Designing a minibinder against the chemotaxis protein CheW

The target is CheW from Burkholderiales.

Target sequence: MSSTDIALRGQTELSTTQSPATRQYLSFRLGAEEYGIDILRVQEIRSYEAPTRVAYAPDFMKGVVNLRGAIVPIIDLRLCMGGQAEYDSSTVVIVLNVRSRVMGVVVDSVSDVLELDPASIKPAPEVSSSMDTRFITGISRVGERMLILMDIQGLMSSEQMGLA

Starting binder sequence: SKEEFEKLLEKIAKELREERKRKSKSSFLALLFKVRRELLEIAEKEEDSEELIEEVQEFIADEIKEAIKYYKKKQ

All structures and all effects on binding described here are computed, not measured.

Design 1. Is the L40F/K65E variant going to bind the target worse than the starting design? Prediction: yes, worse. In the starting binder, Leu40 on helix 2 has no steady contact with the target, while Lys65 on helix 3 rests against the target's Val113. The variant cannot be placed on CheW with confidence. Glutamate may be repelled by the target's nearby Asp112, or phenylalanine may crowd the binder's own helices, but the two effects cannot be separated. The starting design stays.

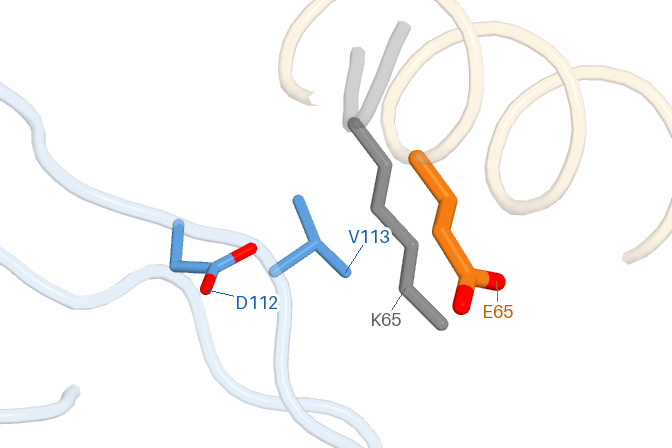
K65E beside the target's Asp112 and Val113, with the old side chain in gray, the new one in orange and target residues in blue. Throughout, dashed lines are the polar contacts of just the one model drawn; a bond that most other predictions lack is treated as absent in the text.

Design 2. What is the expected binding outcome of K25A? Prediction: probably diminished binding. Lys25, on binder helix 2, hydrogen bonds to the backbone of Val110 in a target strand. Alanine has neither the reach nor the amino group to do this, and the variant has no reliable docking position. That bond plausibly helps fix the binder in place, and Lys25 is retained.

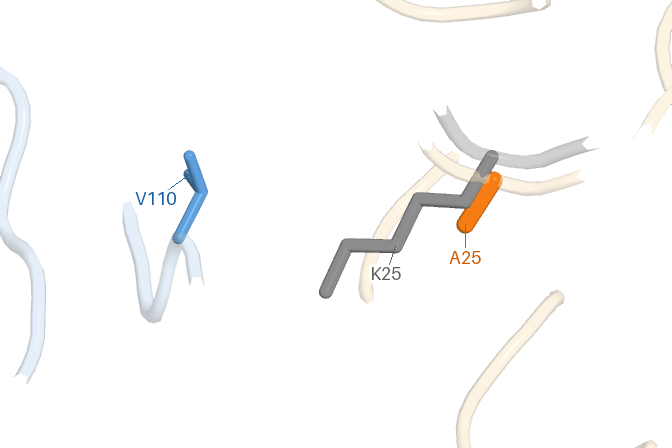
K25A with the target's Val110.

Design 3. Is the F33V/A61Y variant worse at binding than the best design so far? Prediction: yes, it is worse. Phe33 on binder helix 2 lies across the target's Ile39, Val42, Gln43, Glu44 and Ile45, whereas Ala61 on helix 3 only grazes the target's Gln24 and Val113. After the swaps, the binder's placement is uncertain. Valine may be too small to cover the patch, or tyrosine too large for the space alanine occupied. Neither swap is kept.

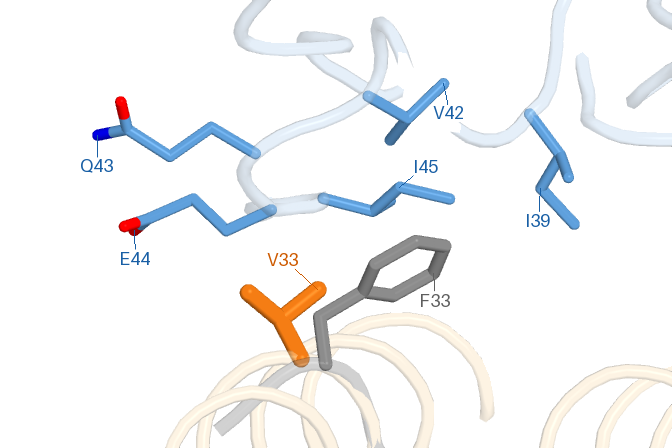
F33V, laid onto the earlier design's pose, with the target's Ile39 and Val42 through Ile45.

Design 4. Is the F33K/I68T variant going to bind worse? Prediction: yes, worse. The binder gives up the same aromatic ring, along with Ile68 on helix 3, which sits against the target's Ser111 and Asp112. Again no trustworthy arrangement emerges. Both replacements are more polar, and burying them would cost favorable interactions with water, though either could be responsible. The starting design remains the best so far.

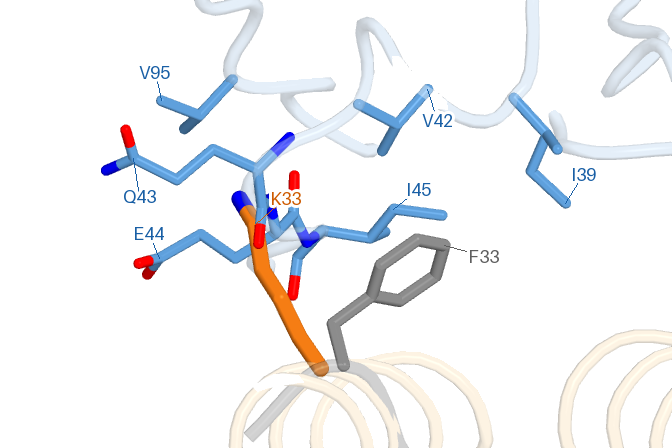
F33K, laid onto the earlier design's pose, with the target's Ile39, Val42 through Ile45, and Val95.

Design 5. What is the expected binding outcome of A30S? Prediction: probably unchanged binding. Ala30 on binder helix 2 just brushes the target's Ile45, and serine does the same, although the binder shifts on the target. The added hydroxyl seems to fit without finding a partner, so the swap is not adopted here.

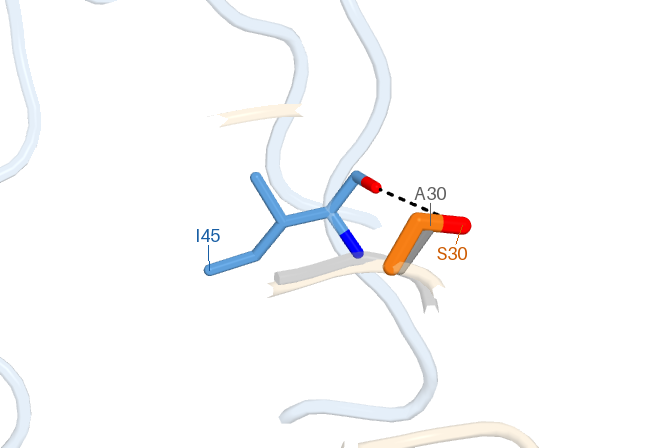
A30S next to the target's Ile45.

Design 6. Is the A30S/I68L variant worse at binding than the best design so far? Prediction: no, it is better. The binder shifts, with Ser30 still only skimming the target's Ile45. Where Ile68 met the target's Ser111 and Asp112, Leu68 meets Val110 and Asp112. Leucine branches farther from the backbone, which may help it reach the nonpolar valine. Since A30S alone made little difference, the gain likely comes from Leu68, alone or together with the serine. Both swaps are carried forward.

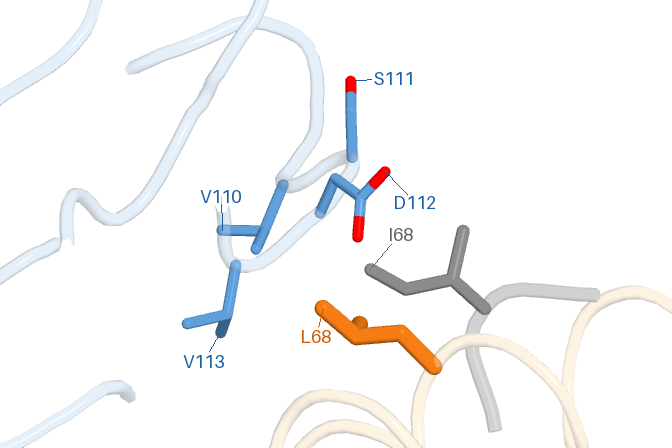
I68L alongside the target's Val110 through Val113.

Design 7. Is the D62K variant going to bind worse? Prediction: no, better. Position 62 on binder helix 3 has no lasting contact with the target as either aspartate or lysine, so contacts do not explain the gain. Lysine generally suits a helix better than aspartate, and the charge reversal could act at a distance, but these are guesses. Lys62 is kept.

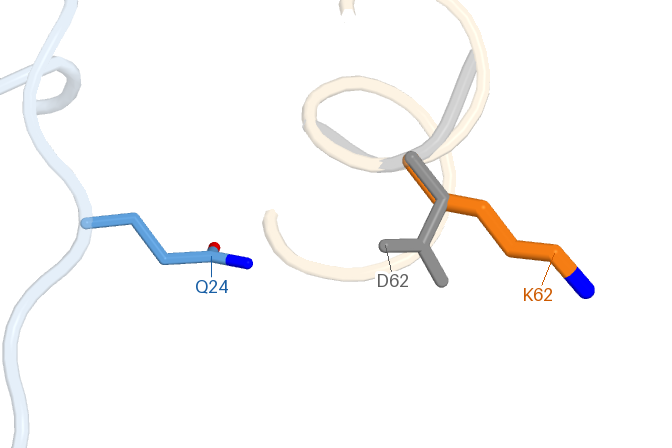
D62K with the target's Gln24.

Design 8. What is the expected binding outcome of K72R? Prediction: probably improved binding. Lys72, near the end of binder helix 3, makes no consistent contact, whereas Arg72 hydrogen bonds to the backbone of the target's Ser111. Arginine keeps the positive charge but reaches a little farther and offers more hydrogen bond donors, which probably suits this strand. Arg72 joins the best design so far.

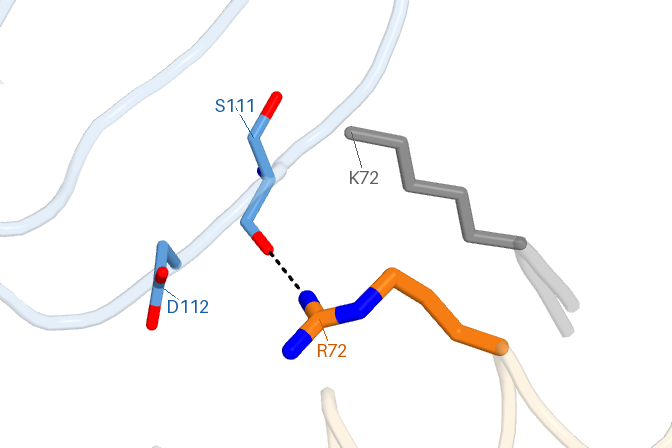
K72R near the target's Ser111 and Asp112.

Design 9. Is the S26V/F33W variant worse at binding than the best design so far? Prediction: no, it is better. Both swaps lie on binder helix 2. Ser26 touched the target's Ser47, and Val26 touches Val92 as well. Phe33 covered the target's Val42 through Ile45. Trp33 extends this to the target's Leu26 and Ile39 and hydrogen bonds to the backbone of Val42, something phenylalanine's ring cannot do. The binder's Ser30 also gains a hydrogen bond to the backbone of the target's Ile45. More buried nonpolar surface and the new bonds could all contribute, so neither swap gets sole credit. Both are kept.

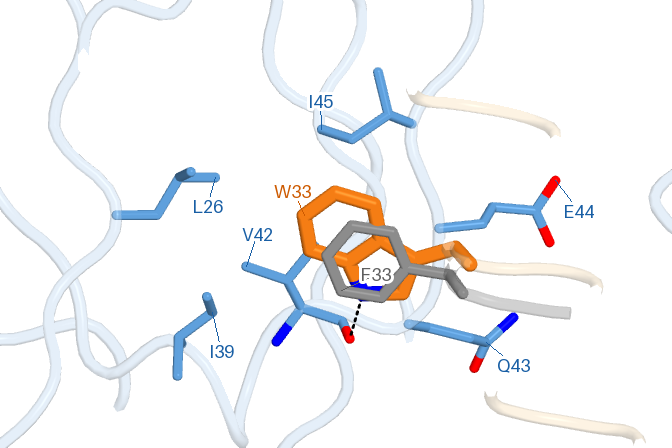
F33W among the target's Leu26, Ile39 and Val42 through Ile45.

Design 10. Is the I64A variant going to bind worse? Prediction: no, better. Ile64 on binder helix 3 presses against the target's Val113, which Ala64 hardly reaches. Elsewhere, the binder's Val26 picks up the target's Ser90, and Trp33 loses the target's Leu26. These contacts give no clear reason for the gain, though a smaller side chain may let the helices settle more comfortably on CheW. Ala64 is carried forward.

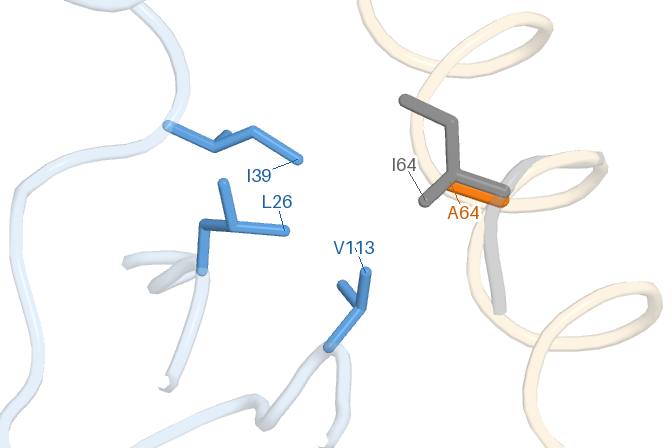
I64A with the target's Leu26, Ile39 and Val113.

Design 11. What is the expected binding outcome of E44L? Prediction: probably unchanged binding. Glu44 on binder helix 2 has no regular partner on the target, while Leu44 leans on Ile6 near the target's N-terminus. This nonpolar contact lies away from the main site and apparently adds little. The binder keeps Glu44.

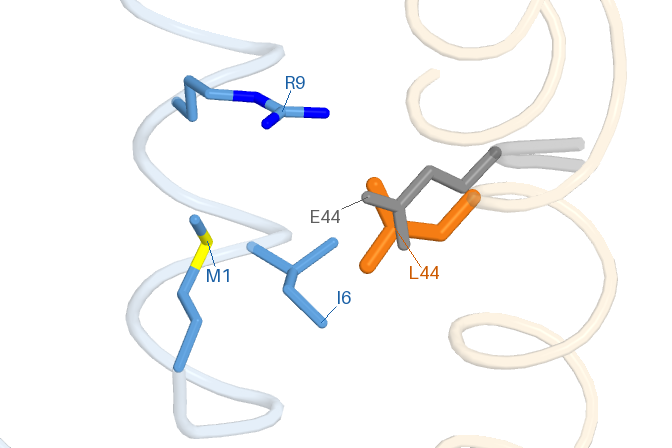
E44L near the target's Met1, Ile6 and Arg9.

Design 12. Is the Q57E variant worse at binding than the best design so far? Prediction: no, it is about equivalent. Gln57 on binder helix 3 rests on the target's Leu40, and so does Glu57. The two side chains have nearly the same shape, which seems to matter more here than charge. Gln57 stays.

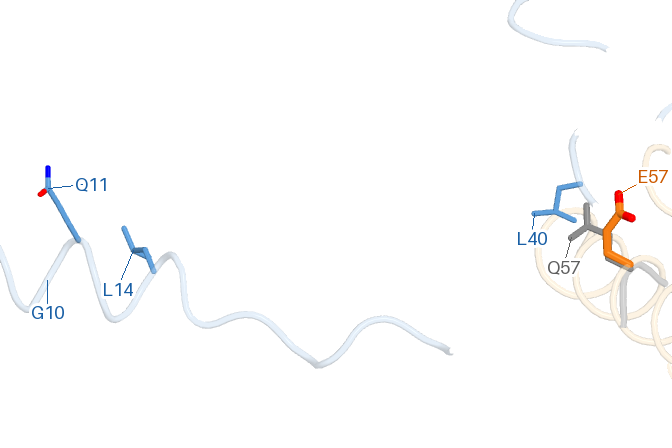
Q57E with the target's Gly10, Gln11, Leu14 and Leu40.

Design 13. Is the W33M variant going to bind worse? Prediction: yes, far worse. The binder's Met33 still meets the target's Ile39 and Val42, but loses tryptophan's contacts with Gln43, Glu44 and Ile45 and its hydrogen bond to the Val42 backbone. The binder shifts, and its Val26 trades the target's Ser90 for Arg46. Its Lys65 also loses a salt bridge with the target's Asp112 and a hydrogen bond to the backbone of Val113. Being nonpolar is evidently not enough at position 33: a broad, rigid ring appears to hold both helices in register with the target. Trp33 is retained.

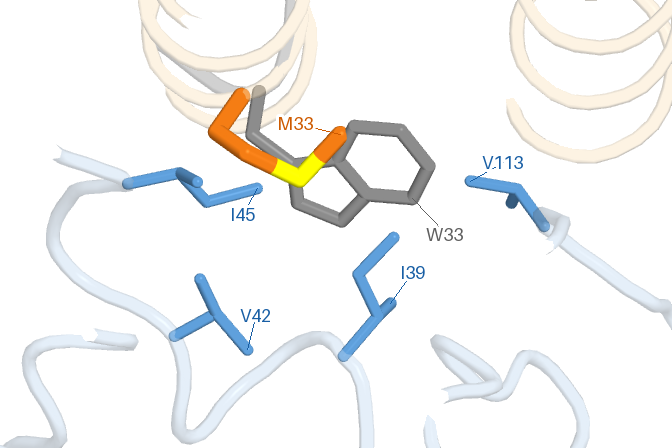
W33M, with the old binder laid onto the new pose, beside the target's Ile39, Val42, Ile45 and Val113.

Design 14. What is the expected binding outcome of E18K/K34D? Prediction: probably unchanged binding. Neither position 18 on binder helix 1 nor position 34 on helix 2 engages the target steadily, before or after. The opposite charge reversals also leave the net charge the same, which may be why so little changes. Neither is adopted.

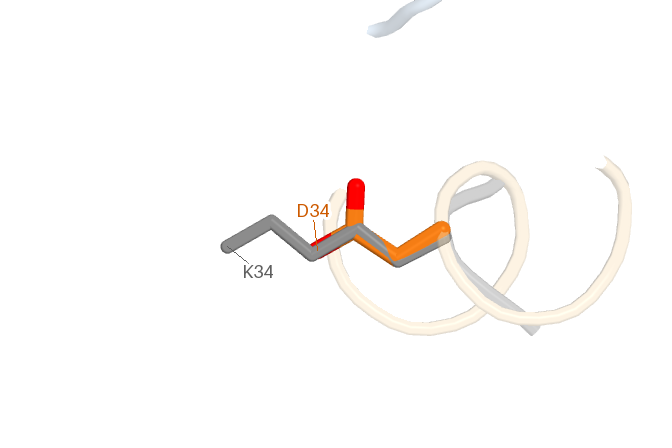
K34D, with no target residue close enough to be drawn.

Design 15. Is the S49P variant worse at binding than the best design so far? Prediction: no, it is about equivalent. Position 49, at the start of binder helix 3, has no stable target contact as serine or proline. Proline disrupts the middle of a helix but is often tolerated in the first turn, as it seems to be here. Ser49 stays.

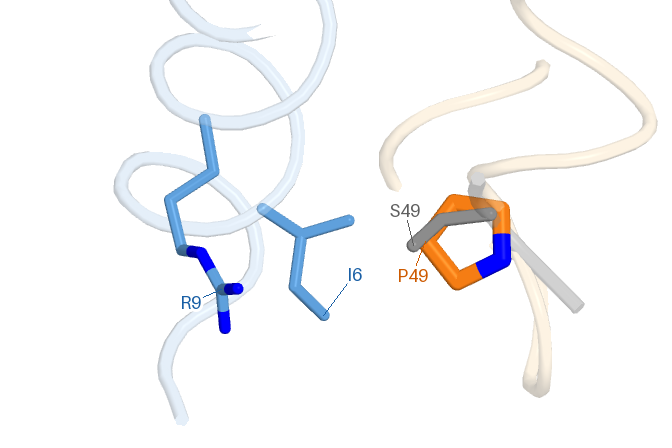
S49P near the target's Ile6 and Arg9.

Design 16. Is the E54V variant going to bind worse? Prediction: no, about equally. Glu54 on binder helix 3 forms no persistent contact with the target, and neither does Val54. A nonpolar side chain presumably gains little without a surface to bury against. The swap is left out.

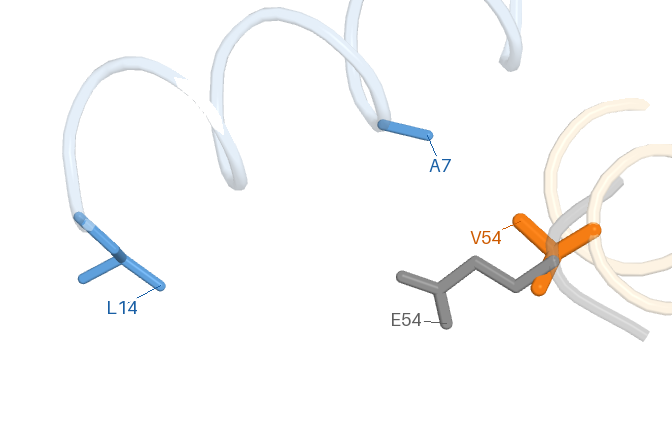
E54V with the target's Ala7 and Leu14.

Design 17. What is the expected binding outcome of S49G? Prediction: probably unchanged binding. Like serine, glycine at the start of binder helix 3 makes no steady contact with CheW. With rigid proline and flexible glycine both tolerated, this position appears to have little influence on the interface. Ser49 is retained.

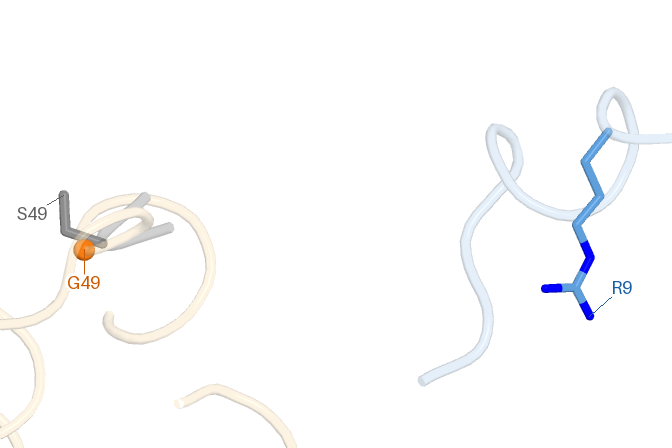
S49G near the target's Arg9.

Design 18. Is the E44Q variant worse at binding than the best design so far? Prediction: no, it is about equivalent. Glutamine removes a charge from binder helix 2 and, like glutamate, finds no lasting partner on the target. Acidic, neutral polar and nonpolar side chains all fare alike at position 44, suggesting that it is peripheral. The swap is not kept.

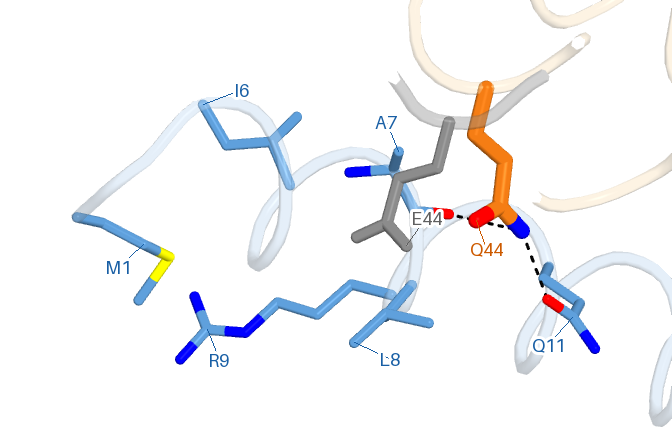
E44Q with the target's Met1, Ile6 through Arg9, and Gln11.

The best overall is design 10, which carries S26V/A30S/F33W/D62K/I64A/I68L/K72R. It is predicted to bind far better than the starting design, and its interface is modelled with confidence.

Final binder sequence: SKEEFEKLLEKIAKELREERKRKSKVSFLSLLWKVRRELLEIAEKEEDSEELIEEVQEFIAKEAKEALKYYRKKQ

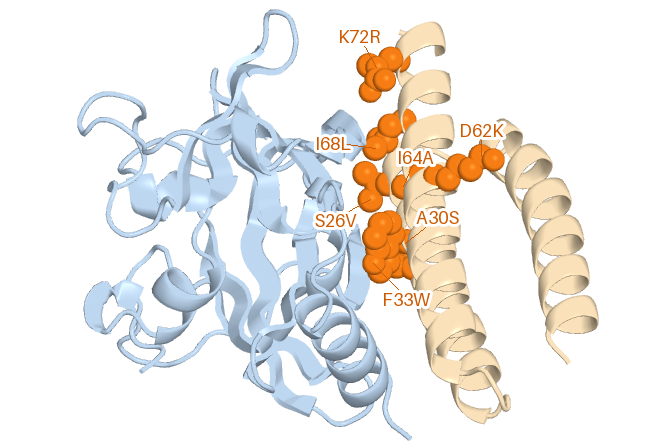
The whole final complex, with the target in pale blue, the binder in pale orange and the side chains that differ from the start as orange spheres.

The predictions favor a binder that grips two stretches of CheW. The first, from the target's Ile39 to Ser47, calls for a large aromatic side chain at binder position 33, with tryptophan supplying both broad packing and a hydrogen bond to the Val42 backbone. Around it, the binder's Ser30 bonds to the Ile45 backbone, Leu29 lies against Ile45 and Val110, and a small nonpolar Val26 meets Ser47, Ser90 and Val92.

Along the second stretch, the target's Val110 to Val113, the predictions favor long, positively charged side chains with a leucine among them. The binder's Lys25, Arg72 and Lys65 hydrogen bond to the backbones of Val110, Ser111 and Val113, respectively. Arg72 and Lys65 also form salt bridges with Asp112, while Leu68 covers Val110 through Asp112. Alanine is preferred to isoleucine at binder position 64, and lysine to aspartate at 62, for reasons the contacts leave open.

The clearest swaps to avoid are alanine for Lys25 and methionine for Trp33. Valine or lysine at binder position 33, glutamate at 65, threonine at 68, and bulky rings at 40 or 61 are also suspect, though each was tried only as part of a pair. The swaps tried at binder positions 18, 34, 44, 49, 54 and 57 offer little predicted gain or loss.